The target was the DNA binding methylated-DNA--cysteine S-methyltransferase from Basidiomycota.

Target sequence, possibly a single domain: MAAQPFDAAQFHAHVYQIVRLIPSGHVTSYGHIARLAGSPSHSRMVGSALKYLQDDSVPWQRVIGASGAISERGDGGQGARRQADRLREEGVEVTEPQGAGVGVGGQFKVSLSTYGWFPESVQLEDE

Starting nanobody, numbered sequentially along the chain: EVQLVESGGGVVQPGGSLRLSCAASGFTLSDSVSYWYRQAAGIERELIARILDDGSEFYVDSVKGRFTISRDNSENTMYLQMNSLRAEDTGLYYCAKAYKPESTGYLDIIWGQGTLVTVSS

This is the structural model for those sequences.
């Protein structure tokens, strides 16, 4: 049961390759990207890789939560709204927050059945 | 075996029209979302239109009002009617479909091979 030593730099490189493979007008989840990168236990590190990303050619907007919710960023909803707007420019329908109130699960939502991309595997360089 | 085959591409002058076809075999087109994408040289394949299983249509702004997606369920065929074509519409056009492989619960996209549209004077 010995695992290979975790290579964070390689993991980040694979995350960016995978995100570039997400077809325009589609979304996938942080957890699914971690699985495709060979490290399903590292879904939080997918978020970290995208948070510090400066390369505008990587379509970070196509990555959302596994429930279809656009993740909160602790900035009063500004980042989530920017992400929603970029997805809408690609033809993704994004539902405004709903529910009993803003603070009770009010998140932007995307239909995963309509817009999801969850392949079993992808081709990655260095493999 | 599941397959999508596009046809109807060709050379057309600006302002002209083409109708692309996408014939499906091995599955039913109307059971999920179907798409048209295009790819110009040197850039990523871009979504341009889709039709949901309930018939709802969507178009990106660059083609809205000029392109019409449709589906003939009796022929298991999807179409893209392209009017008022412009030079920037030149590219390889792919049909695609949301697909859940029988052996897994994953949701992937199955692609056709593409049909070339060239808009030039």
């Amino acid at each position: 049961m010995a695992a290979q030593p975790f290579d964070a730099a390689q993991f980040h490189a694979h995350v960016y390759q995978i995100v570039r493979l997400i077809p325009s007008g589609h979304v996938t989840s942080y957890g699914h990207i971690a699985r495709l990168a060979g490290s399903p236990s590292h879904s939080r590190m997918v978020g970290s890789a995208l948070k510090y990303l400066q390369d505008d050619s990587v379509p970070w907007q196509r990555v959302i939560g596994a429930s279809g919710a656009i993740s909160e960023r602790g900035d009063g909803g500004q980042g989530a709204r920017r992400q929603a707007d970029r997805l809408r420019e690609e033809g993704v329908e994004v539902t405004e927050p709903q529910g009993a109130g803003v603070g009770v699960g009010g998140q932007f939502k995307v239909s995963l059945s309509t817009y999801g991309w969850f392949p079993e595997s992808v081709q990655l360089e260095d493999e | 075996e599941v397959q999508l085959v596009e046809s109807g591409g060709g050379v057309v002058q600006p302002g002209g029209s083409l109708r692309l076809s996408c014939a499906a075999s091995g599955f039913t087109l109307s059971d999920s979302v179907s798409y048209w994408y295009r790819q110009a040289a040197g850039i990523e394949r871009e979504l341009i239109a889709r039709i949901l299983d309930d018939g709802s249509e969507f178009y990106v702004d660059s083609v809205k009002g000029r392109f019409t997606i449709s589906r003939d369920n009796s022929e298991n065929t999807m179409y893209l009617q392209m009017n008022s074509l412009r030079a920037e519409d030149t590219g390889l056009y792919y049909c695609a479909k949301a697909y859940k492989p029988e052996s897994t619960g994953y949701l992937d996209i199955i692609w056709g091979q593409g049909t070339l549209v060239t808009v030039s004077s």

Every structure here was predicted, and every binding outcome was inferred from those structures rather than measured.

The first mutant carried Y35I in CDR1, replacing a tyrosine that lay against the target's His26 and hydrogen-bonded to it. It was a far poorer predicted binder than the starting design. No reliable binding pose emerged. Isoleucine has no side-chain group for hydrogen bonding, so losing the link to His26 may have contributed.

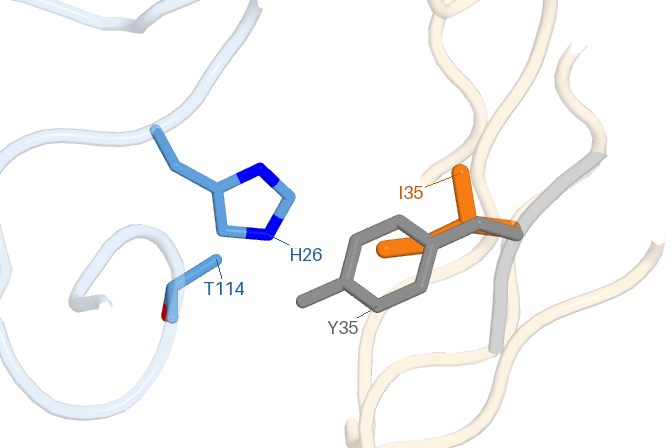
Y35I laid onto the earlier pose, with the old side chain gray, the new one orange, and target His26 and Thr114 blue. In every panel, a dashed line is a polar contact in that particular model; the discussion ignores those that don't recur across predictions.

In CDR3, Y106H changed a tyrosine that contacted the target's His32, Arg35, Phe118, Pro119 and Glu120, with a hydrogen bond to Arg35. The modelled interface deteriorated sharply. Histidine only grazed His32, Arg35, Phe118 and Glu120, suggesting that its smaller ring could neither fill this site nor reach the hydrogen-bond partner.

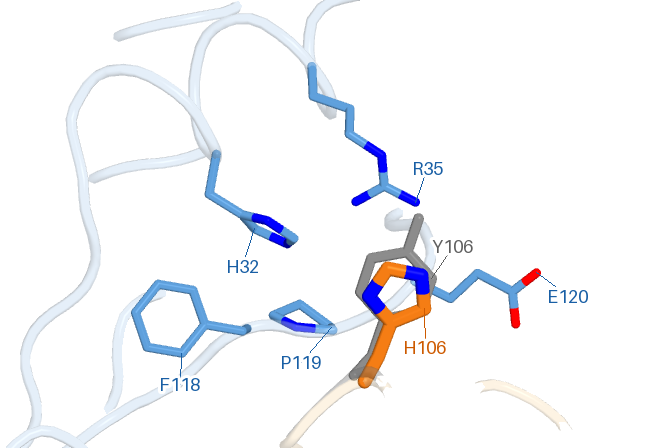
Y106H among target His32, Arg35, Phe118, Pro119 and Glu120.

Y35N put a small amide in place of the tyrosine bonded to target His26. This mutant greatly underperformed the starting design in silico and could not be placed on the target with confidence. Asparagine can form hydrogen bonds, but it may have been too short to make this one.

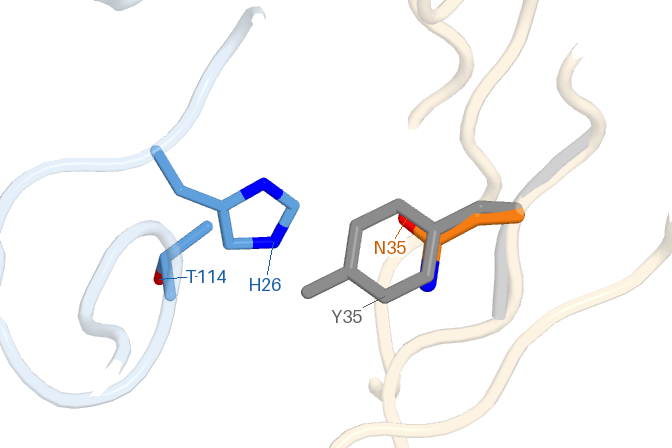
Y35N superimposed on the earlier pose, near target His26 and Thr114.

Y35A cut the same partner of target His26 down to a methyl group. The result was a much poorer predicted binder, with no dependable pose. Alanine offered neither a ring nor a polar tip, which probably left the histidine unsupported.

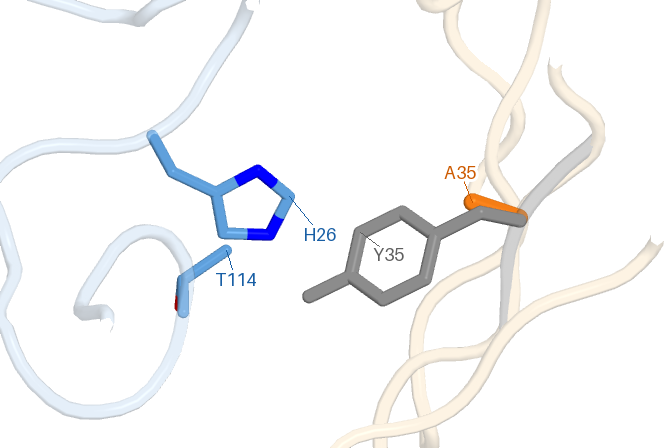
Y35A on the earlier pose, with target His26 and Thr114.

The substitution L107S altered a CDR3 leucine that rested against target Gly116 and Phe118 and shared a backbone-to-backbone hydrogen bond with Phe118. In silico, it underperformed the starting design by a wide margin, and its placement was uncertain. Serine retains the backbone groups needed for that bond, so the likelier cause was the loss of nonpolar bulk that helped seat the loop.

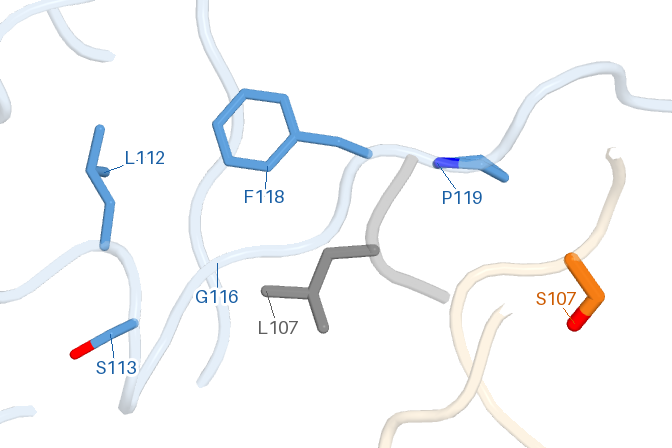
L107S laid onto the earlier pose, near target Gly116, Phe118 and Pro119.

In CDR2, R50M replaced an arginine that hydrogen-bonded to the backbone of target Gly91 and also bonded to and leaned on target Tyr115. The modelled interface deteriorated severely, leaving no trustworthy pose. Methionine is long and flexible but lacks the charged, hydrogen-donating guanidinium group, so a long side chain alone appeared insufficient.

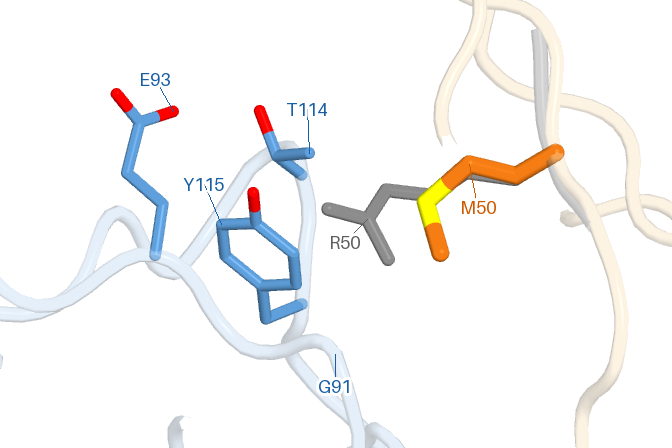
R50M on the earlier pose, beside target Gly91, Glu93, Thr114 and Tyr115.

R50Q exchanged that arginine, the partner of target Gly91 and Tyr115, for a neutral amide. This was a far poorer predicted binder than the starting design, and its binding mode was unresolved. Glutamine can donate hydrogen bonds, but it presumably lacked the reach, charge or geometry that arginine supplied.

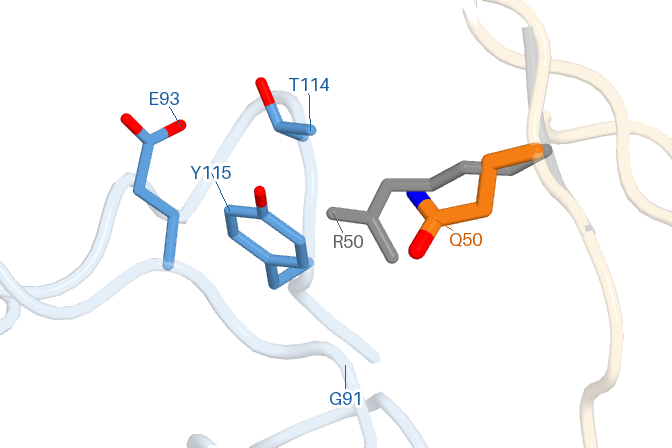
R50Q on the earlier pose, beside target Gly91, Glu93, Thr114 and Tyr115.

I109L swapped a CDR3 isoleucine, which touched target His26, for its isomer. The modelled interface improved, and this mutant became the best design so far. Leu109 contacted target Pro23 as well as His26, although binder Leu107 lost its packing against target Phe118. Moving the branch point one carbon farther from the backbone probably gave a better fit without adding bulk.

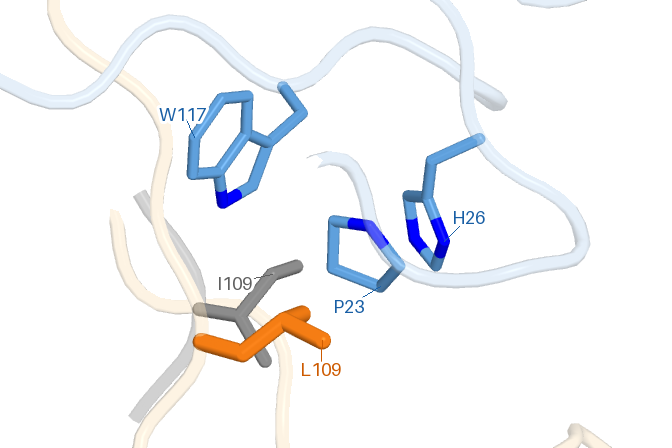
I109L with target Pro23, His26 and Trp117.

With Leu109 retained, D108L changed the neighbouring aspartate, which in this design hydrogen-bonded to target Trp117 and lay against Pro119. The mutant heavily underperformed the best design so far in silico. No convincing pose was found. A leucine side chain cannot accept a hydrogen bond, which suggested that polarity mattered here despite the largely nonpolar neighbours.

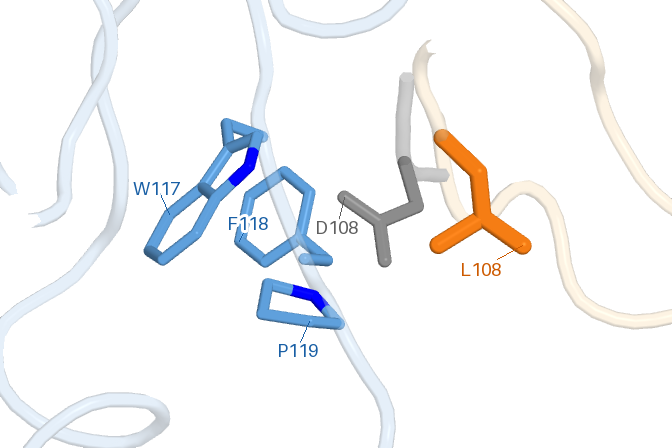
D108L with target Trp117, Phe118 and Pro119.

V33P, also made on the Leu109 design, replaced a CDR1 valine that had no persistent contact with the target. It gave a better predicted binder and was carried forward. Pro33 made no consistent contact in this mutant either, while binder Leu52 gained one with target Thr114. Proline restricts the backbone and may have favored a useful loop shape, but the contacts alone did not establish the cause.

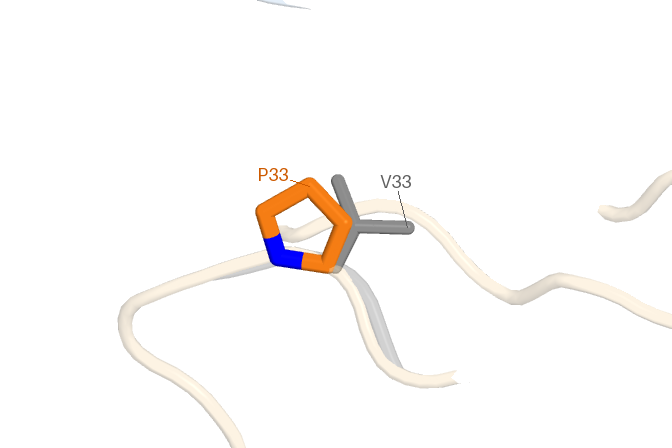
V33P, with no target residue close enough to be drawn.

L107S was then made on the design carrying Pro33 and Leu109, where Leu107 touched target Gly116 and kept its backbone bond to Phe118. The modelled interface deteriorated greatly, and the binder could not be reliably positioned. Seeing this in two backgrounds strengthened the inference that a small polar side chain could not support this part of CDR3.

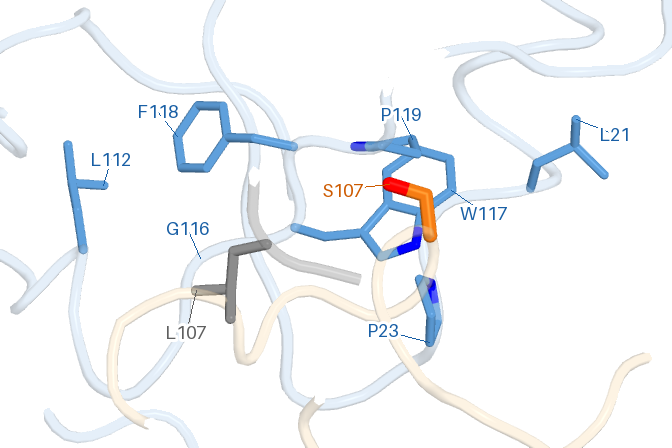
L107S superimposed on the earlier pose, near target Gly116, Trp117, Phe118 and Pro119.

Y35T introduced threonine where the binder's tyrosine still lay against target His26 and hydrogen-bonded to it. In silico, the mutant performed about level with the best design so far, and it was not kept. Thr35 had no lasting target contact, and binder Leu52 lost target Thr114. However, binder Leu47 gained packing against target Ser24, and binder Arg50 met target Gly25 and bonded to its backbone. These gains may have offset the losses. Pro33 and Leu109 may also have made the tyrosine more dispensable, so this was not a direct comparison with isoleucine, asparagine or alanine.

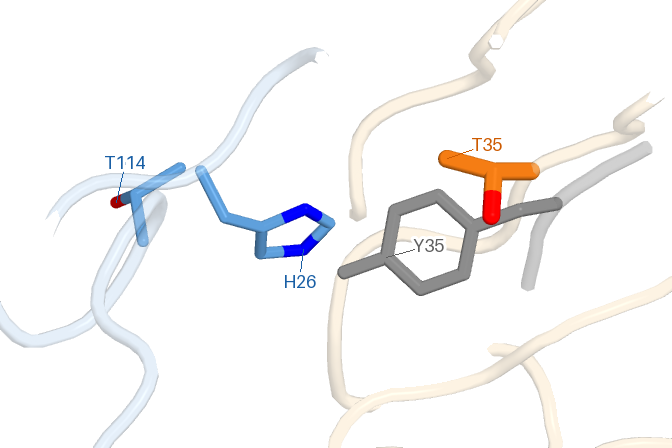
Y35T with target His26 and Thr114.

R50K kept the positive charge at a position whose arginine now hydrogen-bonded just to the backbone of target Gly91. The lysine mutant was a poorer predicted binder. Lys50 only brushed target Gly91 and Tyr115, while binder Leu52 and Leu107 lost their respective contacts with target Thr114 and Gly116. Together with the methionine and glutamine results, this pointed to a need for arginine's long reach and broad hydrogen-bonding head, beyond charge alone.

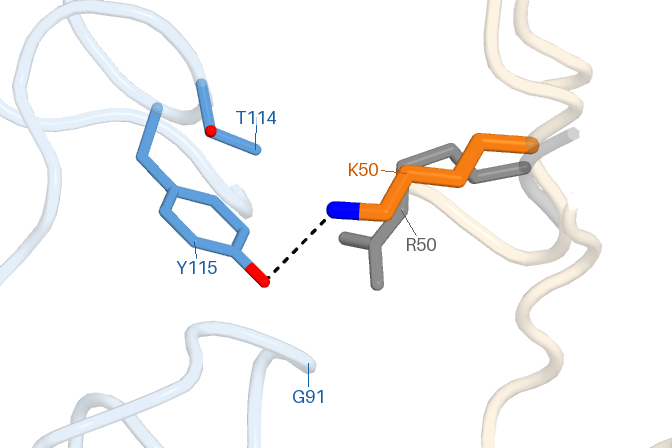
R50K with target Gly91, Thr114 and Tyr115.

Y35E placed a carboxylate where tyrosine had touched and hydrogen-bonded to target His26. It outperformed the best design so far in silico and was retained. Glu35 preserved both interactions with His26. Binder Arg50 gained a hydrogen bond to the backbone of target Gly25 and packing against Gly25 and Tyr115, although binder Leu52 lost target Thr114 and binder Tyr106 lost target Phe118. Glutamate probably combined enough reach to engage the histidine with the extra room for Arg50 that threonine also seemed to allow.

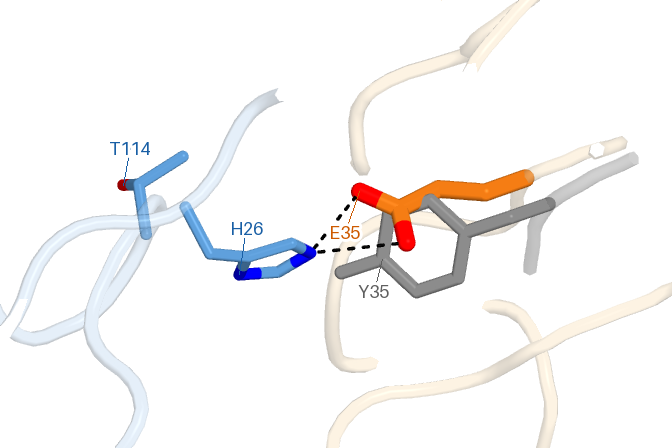
Y35E with target His26 and Thr114.

On the Glu35 design, L109A shortened the leucine that sat against target Pro23 and His26. The modelled interface deteriorated drastically, and no credible pose remained. A methyl group was probably too small to cover the surface that leucine, and in part isoleucine, had occupied.

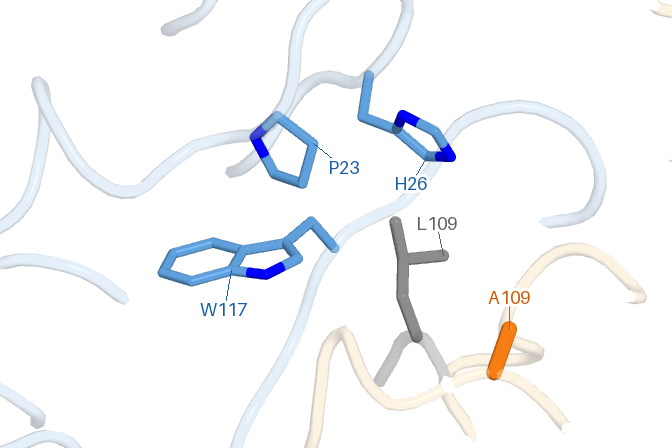
L109A with target Pro23, His26 and Trp117.

The best design overall combined V33P, Y35E and I109L. It was a far better predicted binder than the starting nanobody, and its interface was modelled with confidence.

Final sequence: EVQLVESGGGVVQPGGSLRLSCAASGFTLSDSPSEWYRQAAGIERELIARILDDGSEFYVDSVKGRFTISRDNSENTMYLQMNSLRAEDTGLYYCAKAYKPESTGYLDLIWGQGTLVTVSS

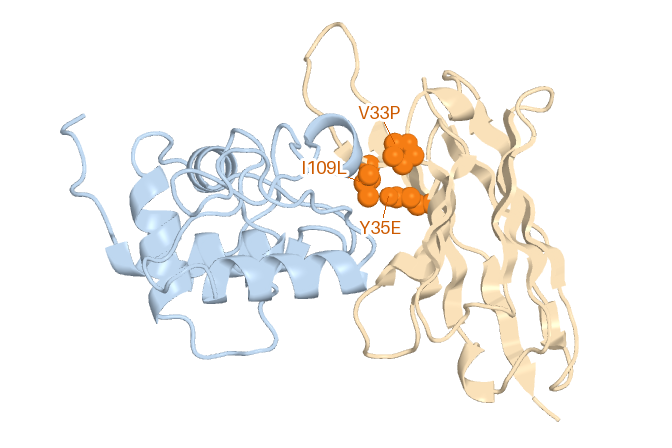
The whole final complex, with the target pale blue, the binder pale orange, and the side chains from V33P, Y35E and I109L as orange spheres.

The predictions favored a binder that engaged the target's loops at Pro23 to His26 and Gly116 to Glu120 together. In CDR3, this meant a large aromatic with a hydrogen-bonding tip at Tyr106, nonpolar bulk at Leu107, a polar acceptor at Asp108 for target Trp117, and leucine at 109 to cover target Pro23 and His26. Elsewhere in the binder, they favored arginine at 50 to bond to the target backbone at Gly25 and Gly91, and a side chain at 35 able to reach and hydrogen-bond to target His26, with glutamate the best of those tried. Proline was preferred at 33 and touched target Thr114 in the final model. Binder Tyr37, Glu44, Leu47, Phe58 and Trp111 also made contacts, including a salt bridge from Glu44 to target Arg62, but were never varied.

The changes to avoid, by these predictions, were smaller side chains at binder positions 106, 107 and 109, a nonpolar residue at 108, and replacement of Arg50, even by lysine. At position 35, short or nonpolar side chains were at best neutral and more often very costly.